Mutating a minibinder against a DinB family protein

The target was a DinB family protein from Chloroflexota: MNSKSKRSKRQNIVLPGLSDVPEIGRWLWALQDTRERTFEELEGLSDEVLNWQPSPKESSIGALLYHIAYIEADWLFIEVLERPIPQEVEAQFGQGVRDDNGQLVQVGEQSLQANLNRLSQIRERLITVFQEMSLEEFRRPRSFEYYDVTPEWVLHHLMQHEAEHRSQIGAMRAKAGTETSRF

The starting minibinder was: MKRKMTKEDIKKRVRRNGIPHAEELYEDFFGEELEAEDPEEYIDAIHARIDAMSEEELDELMREDGLLIFR

This is the structural model for those sequences.
């Protein structure tokens, strides 16, 4: 079949209007697209695979999901808003990363849905903050001792950070499926 | 104008954010391998190294590798 006859149509890929400020809306779309791909990677994931650790020293997929959410909260509140993480947000992460006995939080013991809910709740706070932000504030540097950072850069970093861990999650899922399915 | 980051601030973020990949964080920070049994031992070792650093050594670490605590 002659494929040249099927090239007449132009695809019109457009970004949804996620903010009245186009620069902000483009980055919010990038984060949304990245999160949708993360959720696609998690489809059908069993609790066994979610909690599986390649070794005692390595994180499970559940721990990586917890980490993605915590990094997002960290950057949103501390750097973008220049405030401590609110206690009600910290409570979604328990006692930080340790339990009452000083042991690491067993993040792989939480359900997939609990992990997805935490991710979504932090993301909704982030979206609200950025949708209310002016372009001037979006590009105003926040100054810290070792770096200056704009909210615009933070969205770029959060997108890259999640995408990198999503690739790691995919590799771990494939490896866990081979090893756990041998039983 | 710049917000100061004390050793305690840095250690808190290392513990909070570094647990899921603590072994890699130690090795990336210091270029050394450490034999430990769990992530807590790696984080405690990182904290001890940070505590022992001069301000100049800490500045060098944070300028070169400080963003690793967000990996």
């Amino acid at each position: 079949m002659n494929s040249k006859s099927k090239r007449s149509k132009r695809q019109n890929i457009v970004l949804p209007g996620l903010s009245d400020v186009p620069e902000i809306g483009r980055w919010l779309w990038a984060l949304q697209d990245t999160r949708e791909r993360t959720f696609e990677e998690l489809e059908g994931l069993s609790d066994e695979v979610l909690n599986w650790q390649p070794s005692p020293k390595e994180s499970s997929i559940g721990a990586l999901l917890y980490h993605i959410a915590y990094i997002e909260a960290d950057w949103l509140f501390i750097e973008v808003l220049e405030r401590p993480i609110p206690q009600e947000v910290e409570a979604q992460f328990g006692q930080g990363v340790r339990d009452d006995n000083g042991q690491l939080v067993q993040v792989g013991e939480q359900s997939l849905q609990a992990n997805l809910n935490r991710l979504s709740q932090i993301r909704e706070r982030l979206i609200t903050v950025f949708q209310e932000m002016s372009l001037e504030e979006f590009r105003r540097p926040r100054s810290f001792e070792y770096y200056d950072v704009t909210p615009e850069w933070v969205l770029h970093h959060l997108m890259q950070h999640e995408a990198e861990h999503r690739s790691q999650i995919g590799a771990m899922r494939a490896k866990a499926g081979t090893e756990t399915s041998r039983f | 104008m710049k917000r100061k980051m004390t050793k305690e601030d840095i250690k808190k973020r290392v513990r909070r954010n570094g647990i899921p990949h603590a072994e890699e964080l130690y090795e990336d920070f210091f270029g050394e391998e450490l034999e430990a049994e769990d992530p807590e031992e790696y984080i405690d070792a990182i904290h001890a190294r940070i505590d022992a650093m001069s301000e100049e050594e800490l500045d060098e670490l944070m300028r070169e590798d400080g963003l690793l605590i967000f990996r």

Every structure and outcome here was computed, and none has been tested by experiment.

1. If the binder underwent R15V, its complex with the target was predicted to form about as readily. Arg15, in the binder's first helix, had no steady partner. Valine found a nonpolar one in target Val97, but binder Glu23 lost its salt bridge to target Lys57, and binder Glu40 its packing against target Arg98. Gain and losses may have cancelled, and the starting sequence remained the working design.

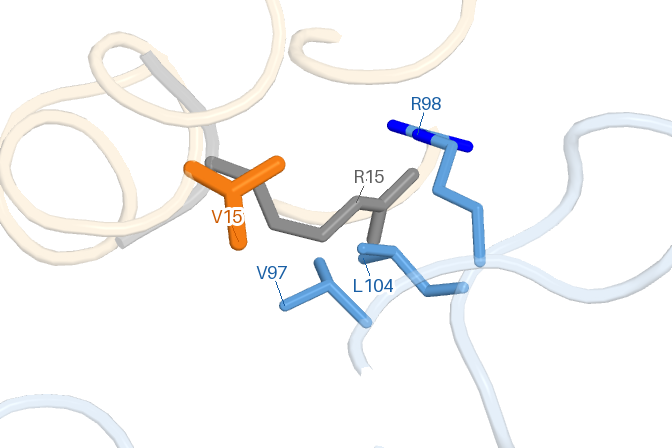
R15V near target Val97, Arg98 and Leu104, with the old binder laid onto the new pose; in close-ups the old side chain is gray, the new one orange and target residues blue. Throughout, dashed lines are the polar contacts of just the one model drawn; only those that persist from model to model count as bonds in the text.

2. Computed for R3K: essentially unaltered binding to the target. Arg3, in the binder's opening loop, made backbone-to-backbone hydrogen bonds with target Ser143 and Glu145 and lay against Phe144. Lysine did all the same things, which makes sense for another long, positive side chain where the hydrogen bonds come from the main chain. It was not kept.

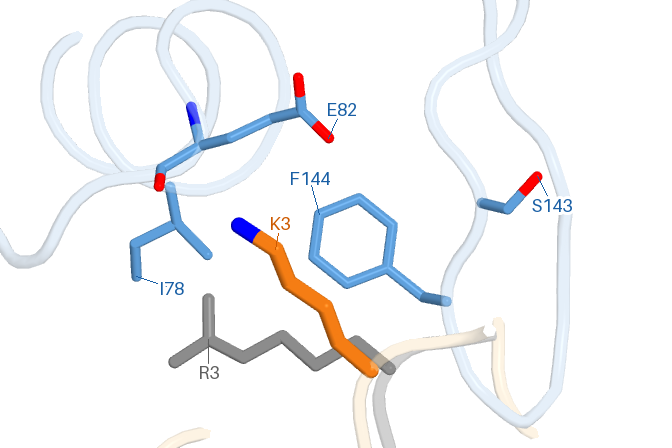
R3K with target Ile78, Glu82, Ser143 and Phe144.

3. The predicted consequence of R15M + M62H was greatly weakened binding. The variant could not be placed reliably on the target, so we have no new contacts to read. Met62, in the binder's fourth helix, had rested on target Tyr146, and a more polar histidine may suit that ring poorly. Still, the two mutations came together, so neither can take the blame alone. Both were dropped.

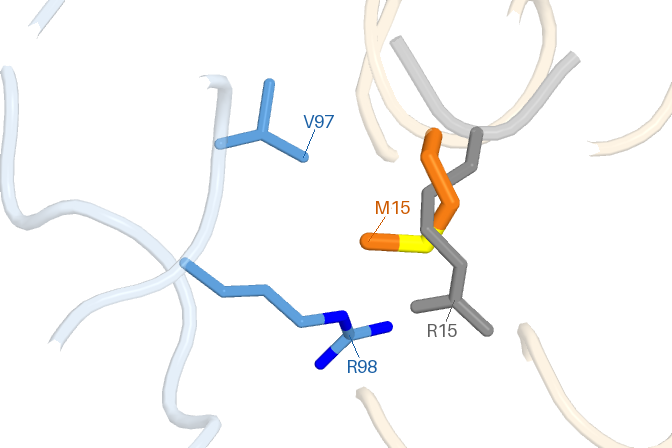
R15M near target Val97 and Arg98, with the variant laid onto the earlier design's pose.

4. With I19A + H21N, the complex was expected to form about as readily as before. In the loop after the binder's first helix, Ile19 had leaned on target Leu104, while His21 only grazed target His67. Neither replacement held a steady contact, which suggests that these interactions contributed little. The working design stayed as it was.

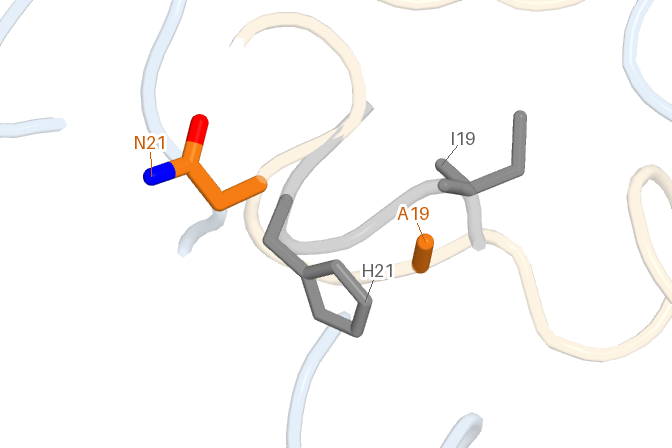
I19A + H21N, with the old binder laid onto the new pose and no target residue close enough to draw.

5. Computed for R16N + D38S: much tighter binding to the target. Arg16, in the binder's first helix, had lain against target Tyr70 and formed salt bridges with Asp74 and Glu90. Asparagine gave up both bridges, but stayed against Tyr70 and hydrogen-bonded to it. Perhaps a short, neutral amide fitted this spot better than a long, charged chain. In a binder loop, Ser38 brushed target Pro56 and Lys57, where Asp38 had no steady partner, and binder Met5 gained contact with target Phe144. This variant could not divide the credit between its mutations, and both entered the working design.

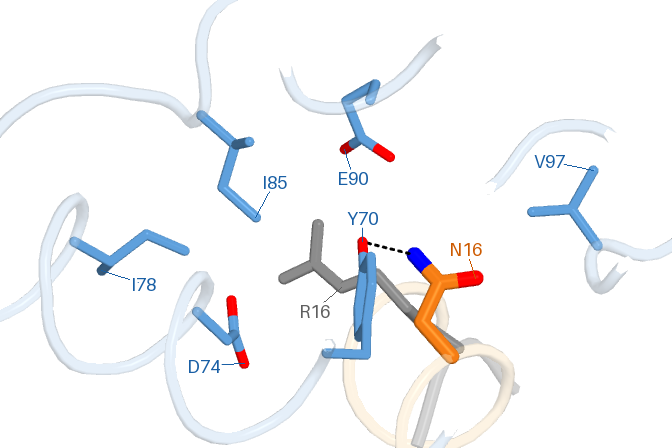
R16N with target Tyr70, Asp74, Ile78, Ile85, Glu90 and Val97.

6. The modelled consequence of P39L was roughly preserved binding. Pro39, in the binder's third helix, had sat against target Lys57. Leucine extended that contact to Glu58 and Ser59 and made a backbone hydrogen bond with target Pro56, as proline, lacking an amide hydrogen, cannot do as a donor. This polar loop may offer leucine little reward, and proline stayed.

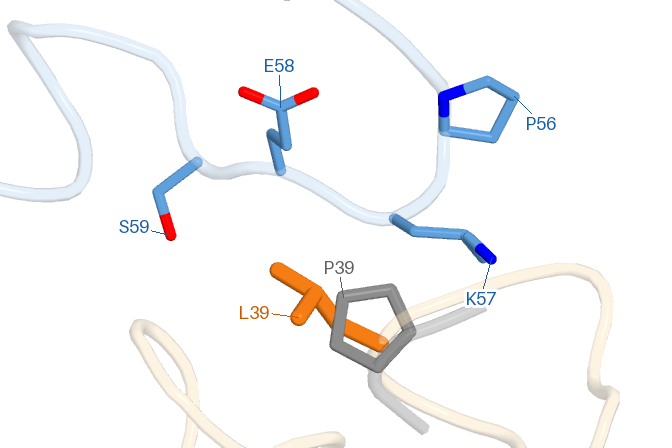
P39L with target Pro56, Lys57, Glu58 and Ser59.

7. If the binder underwent P20V, the complex was predicted to form about as readily. Binder Pro20, a loop residue, had nestled against Leu64 and His67 on a target helix. Valine, similarly small and nonpolar, kept His67 and traded Leu64 for Ser59. That looked like an even exchange here, and it was not adopted.

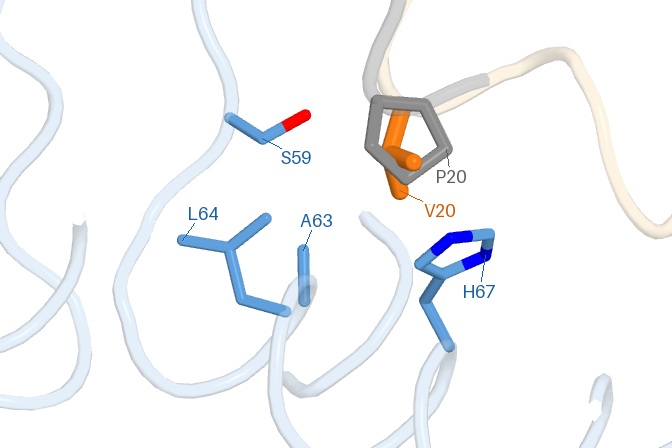
P20V with target Ser59, Ala63, Leu64 and His67.

8. Computed for N16P: weaker binding to the target. Binder Asn16's hydrogen bond and packing with target Tyr70 gave way to glancing contacts with His165 and Gln168, and the binder shifted. Its Lys12 took over at Tyr70, but its Arg3 lost both backbone hydrogen bonds and its Met5 left target Phe144. Proline has no polar side chain and tends to distort helices, which could explain such distant effects. Asparagine was retained.

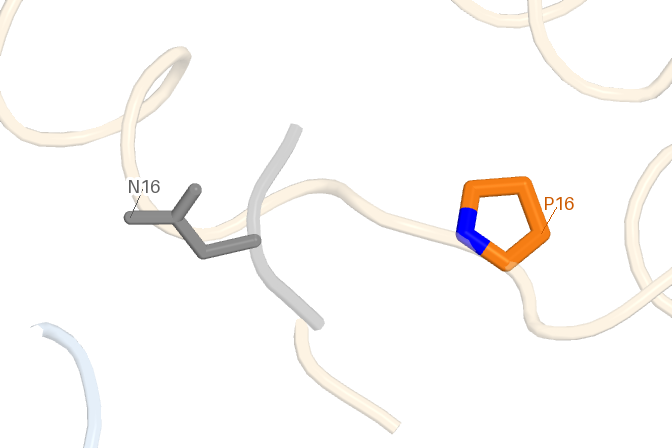
N16P, with the old binder laid onto the new pose and no target residue close enough to draw.

9. The predicted consequence of E37D + R71M was greatly weakened binding. Arg71, the binder's last residue, had hydrogen-bonded through its backbone to target His67 and His161, whereas methionine merely skimmed Gln160. Binder Asn17 also lost a backbone hydrogen bond to His67. At binder position 37, in a loop, one faint contact replaced others. The lost hydrogen bonds are the likelier cause, though the pair does not prove it. Neither mutation was kept.

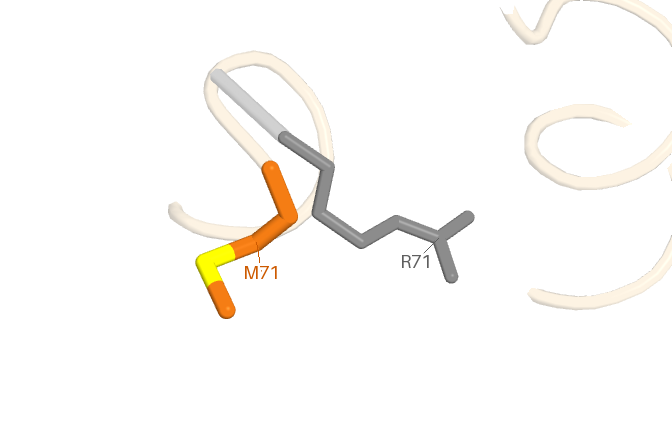
R71M, with the old binder laid onto the new pose and no target residue close enough to draw.

10. With R3Y + F70N, the complex was expected to form far less readily. Binder Tyr3 touched target Ile78 and Phe144, but lacked Arg3's backbone bonds to Ser143 and Glu145, and nearby Met5 lost its hold on target residues 144 to 146. In the binder's fourth helix, Phe70 had covered target Ile71 and Trp75. Asparagine stayed at Trp75, adding a backbone hydrogen bond, but left Ile71. Either the loosened loop or the loss of a large nonpolar ring could be responsible, and both mutations were discarded.

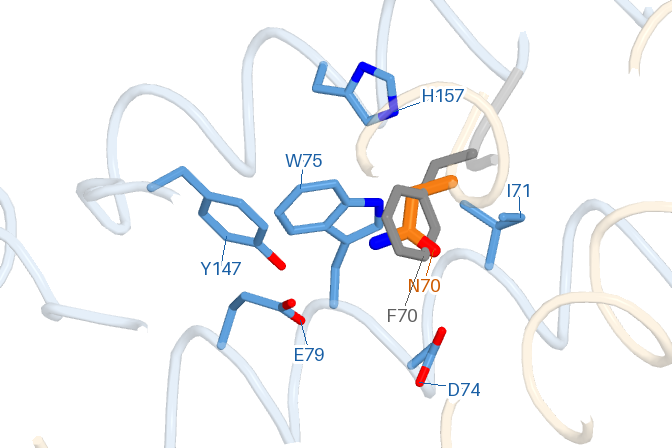
F70N with target Ile71, Asp74, Trp75, Glu79, Tyr147 and His157.

11. Computed for I43F: much weaker binding to the target. Ile43, in the binder's third helix, had no steady target contact, yet the variant had no dependable placement. The contacts do not explain this, although a bulky ring might have upset the binder's own packing. Isoleucine stayed.

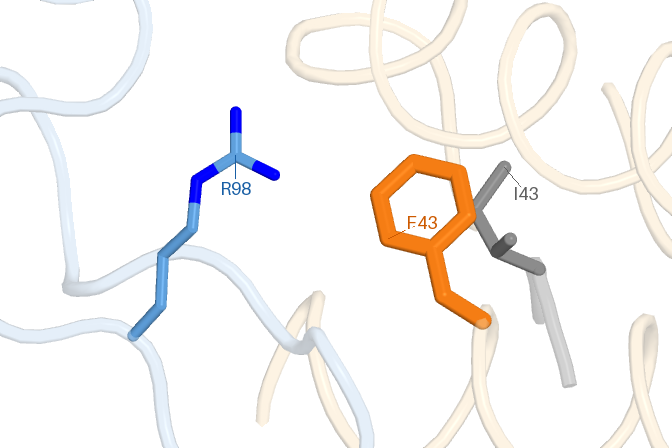
I43F near target Arg98.

12. The modelled consequence of M5F was strengthened binding. Met5, in the binder's opening loop, had lain against target Phe144 and Tyr146, with a backbone hydrogen bond to Glu145. Phenylalanine preserved all of that and also reached Ile78. A broad, rigid ring probably filled this aromatic, nonpolar patch more fully, linking the target's strand and loop to its helix. M5F joined the working design.

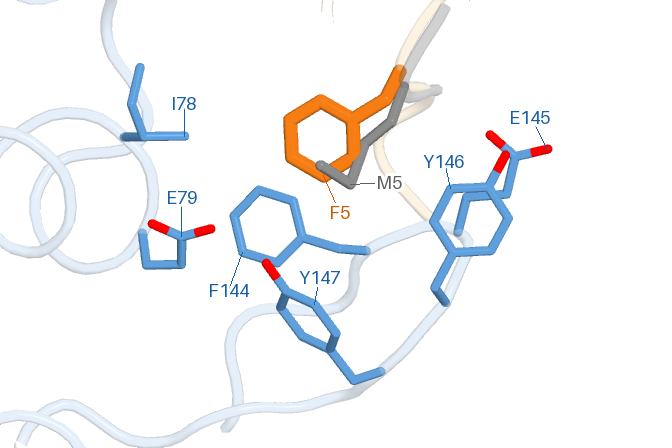
M5F with target Ile78, Glu79, Phe144, Glu145, Tyr146 and Tyr147.

13. If the binder underwent P20V now, with Phe5 present, the complex was predicted to form less readily. Valine kept proline's partners, target Leu64 and His67, and added Ser59 and Ala63. Other binder residues gained contacts around target Leu104 and Val107, but binder Ile10 left target Tyr146 and binder Leu67 left target Trp75. Since this mutation had been neutral earlier, its cost seemed to depend on how the rest of the binder sat. Proline was retained.

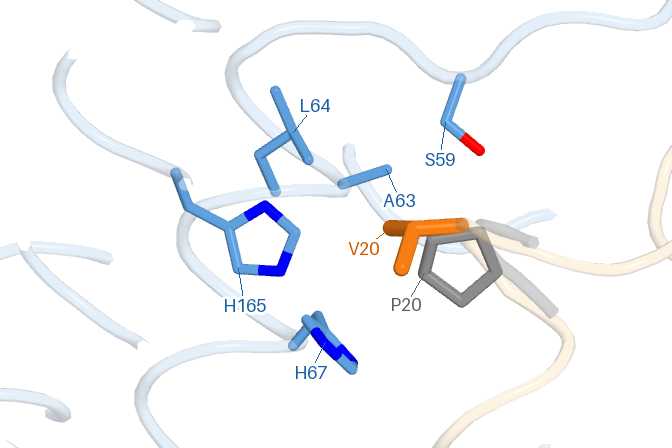
P20V with target Ser59, Ala63, Leu64, His67 and His165.

14. Computed for P39L on this working design: essentially unaltered binding to the target. Where proline had touched target Lys57, leucine again added Glu58 and a backbone hydrogen bond with Pro56. Extra contact with this loop apparently bought little in either setting, and the mutation was left out.

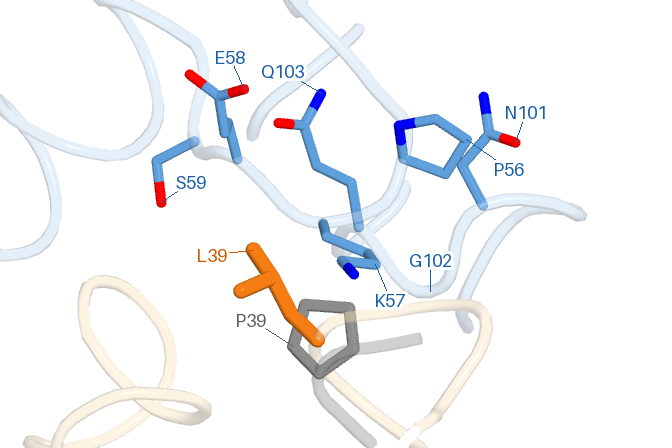
P39L with target Pro56, Lys57, Glu58, Ser59, Asn101, Gly102 and Gln103.

15. The predicted consequence of R71Q was greatly weakened binding. The binder's terminal backbone bonded to target His157 instead of His67 and His161. Further off, binder Phe5 and Arg13 slipped from target Ile78, and binder Ile10 from target Tyr146, despite some new contacts nearby. Notice that methionine had lost the same histidine bonds. Arginine's side chain may therefore help position its own backbone, and it stayed.

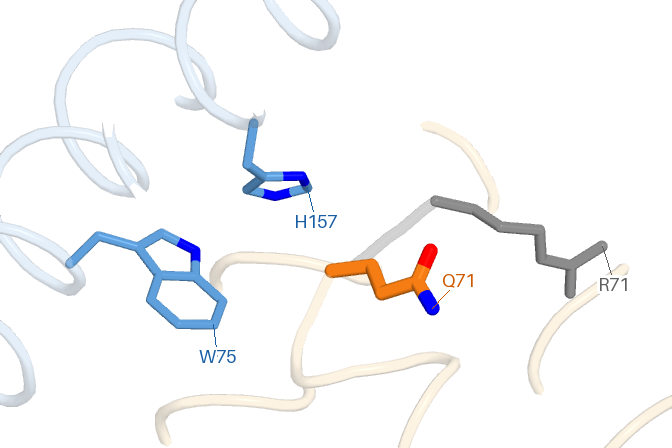
R71Q near target Trp75 and His157, with the old binder laid onto the new pose.

16. With K2V + R13T, the complex was expected to form far less readily. Binder Lys2 had rested against target Phe144 and Glu145. Arg13, in the binder's first helix, had made salt bridges with target Asp74 and Glu79, lain along Ile78 and hydrogen-bonded to Tyr147. Neither replacement held any steady contact. Threonine is too short and uncharged to reproduce that network, making it the stronger suspect, but it was never tried alone. Both mutations were dropped.

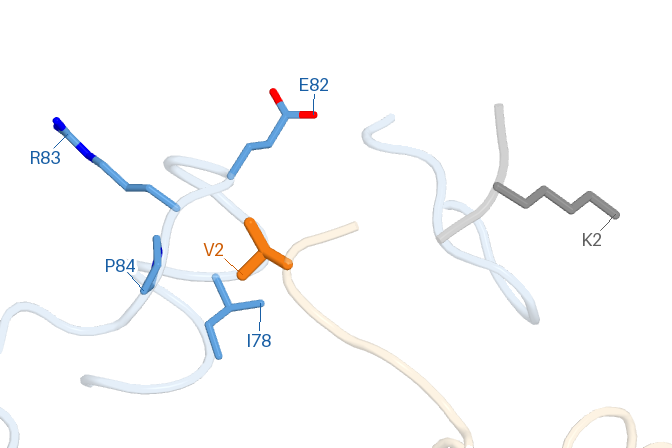
K2V near target Ile78, Glu82, Arg83 and Pro84, with the old binder laid onto the new pose.

17. Computed for S38Y + L67W: much weaker binding to the target. Binder Tyr38 reached target Pro56 and Asn101, where serine had no steady contact in this design. Leu67, in the binder's fourth helix, had fitted against target Trp75 and Tyr147, and tryptophan held neither. Binder Phe5 and Arg13 again left target Ile78. The larger ring may have been too bulky, although Tyr38 cannot be cleared. Neither was kept.

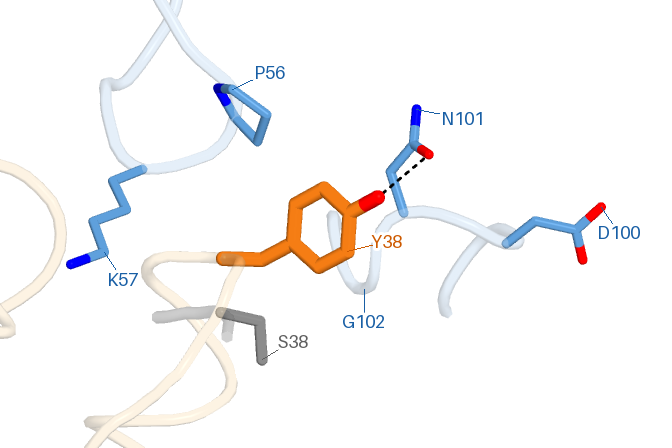
S38Y with target Pro56, Lys57, Asp100, Asn101 and Gly102.

18. The modelled consequence of N16R + P20V was greatly weakened binding. Binder Arg16 kept asparagine's interactions with target Tyr70 and restored the salt bridges to Asp74 and Glu90, while Val20 added target Ala63 to proline's contacts. Yet binder Phe5 and Arg13 lost target Ile78, and binder Ile10 lost target Tyr146. P20V alone had cost less on this same design, so arginine probably added to the damage, salt bridges notwithstanding. The working design stood.

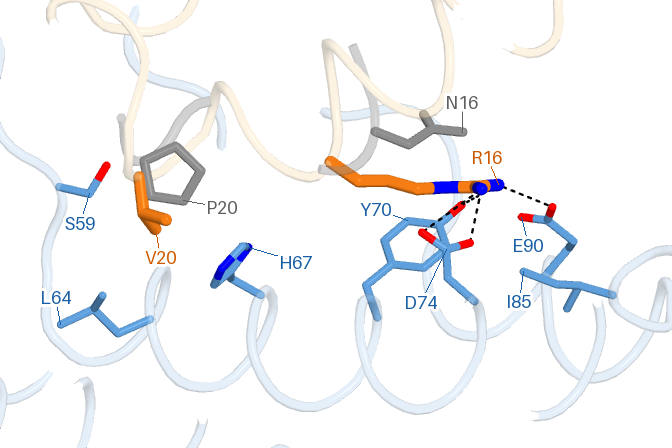
N16R + P20V with target Ser59, Leu64, His67, Tyr70, Asp74, Ile85 and Glu90.

The best design therefore carried M5F + R16N + D38S. It had a confidently modelled interface and was predicted to bind much more tightly than the starting binder: MKRKFTKEDIKKRVRNNGIPHAEELYEDFFGEELEAESPEEYIDAIHARIDAMSEEELDELMREDGLLIFR

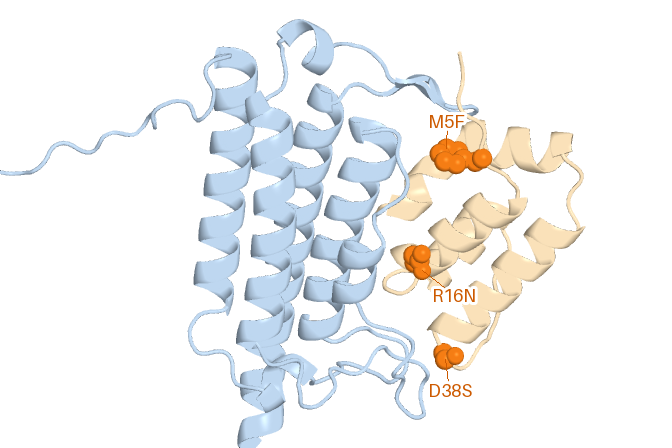
The whole final complex, with the target pale blue, the binder pale orange and the side chains that differ from the start as orange spheres.

So what did this target want? The predictions favored nonpolar cover for its Ile78, Phe144 and Tyr146, above all from phenylalanine at binder position 5, with Ile10 and Met62 also against Tyr146. They favored a long, positive side chain at binder position 3, arginine or lysine, with its backbone paired to target Ser143 and Glu145. At binder position 16, they favored a small amide beside target Tyr70, and at position 71 an arginine, its backbone bonded to target His67 and His161.

Less certainly, because these were changed only in pairs, they favored keeping binder Arg13 at the target's acidic Asp74 and Glu79, and binder Leu67 and Phe70 against target Trp75. They disfavored proline or arginine at binder position 16, phenylalanine at 43 and, once Phe5 was present, valine at 20. Extra contacts near target Lys57 or Val97 brought no predicted gain by themselves, and new contacts did not make up for losing the hold on target Ile78 and Tyr146.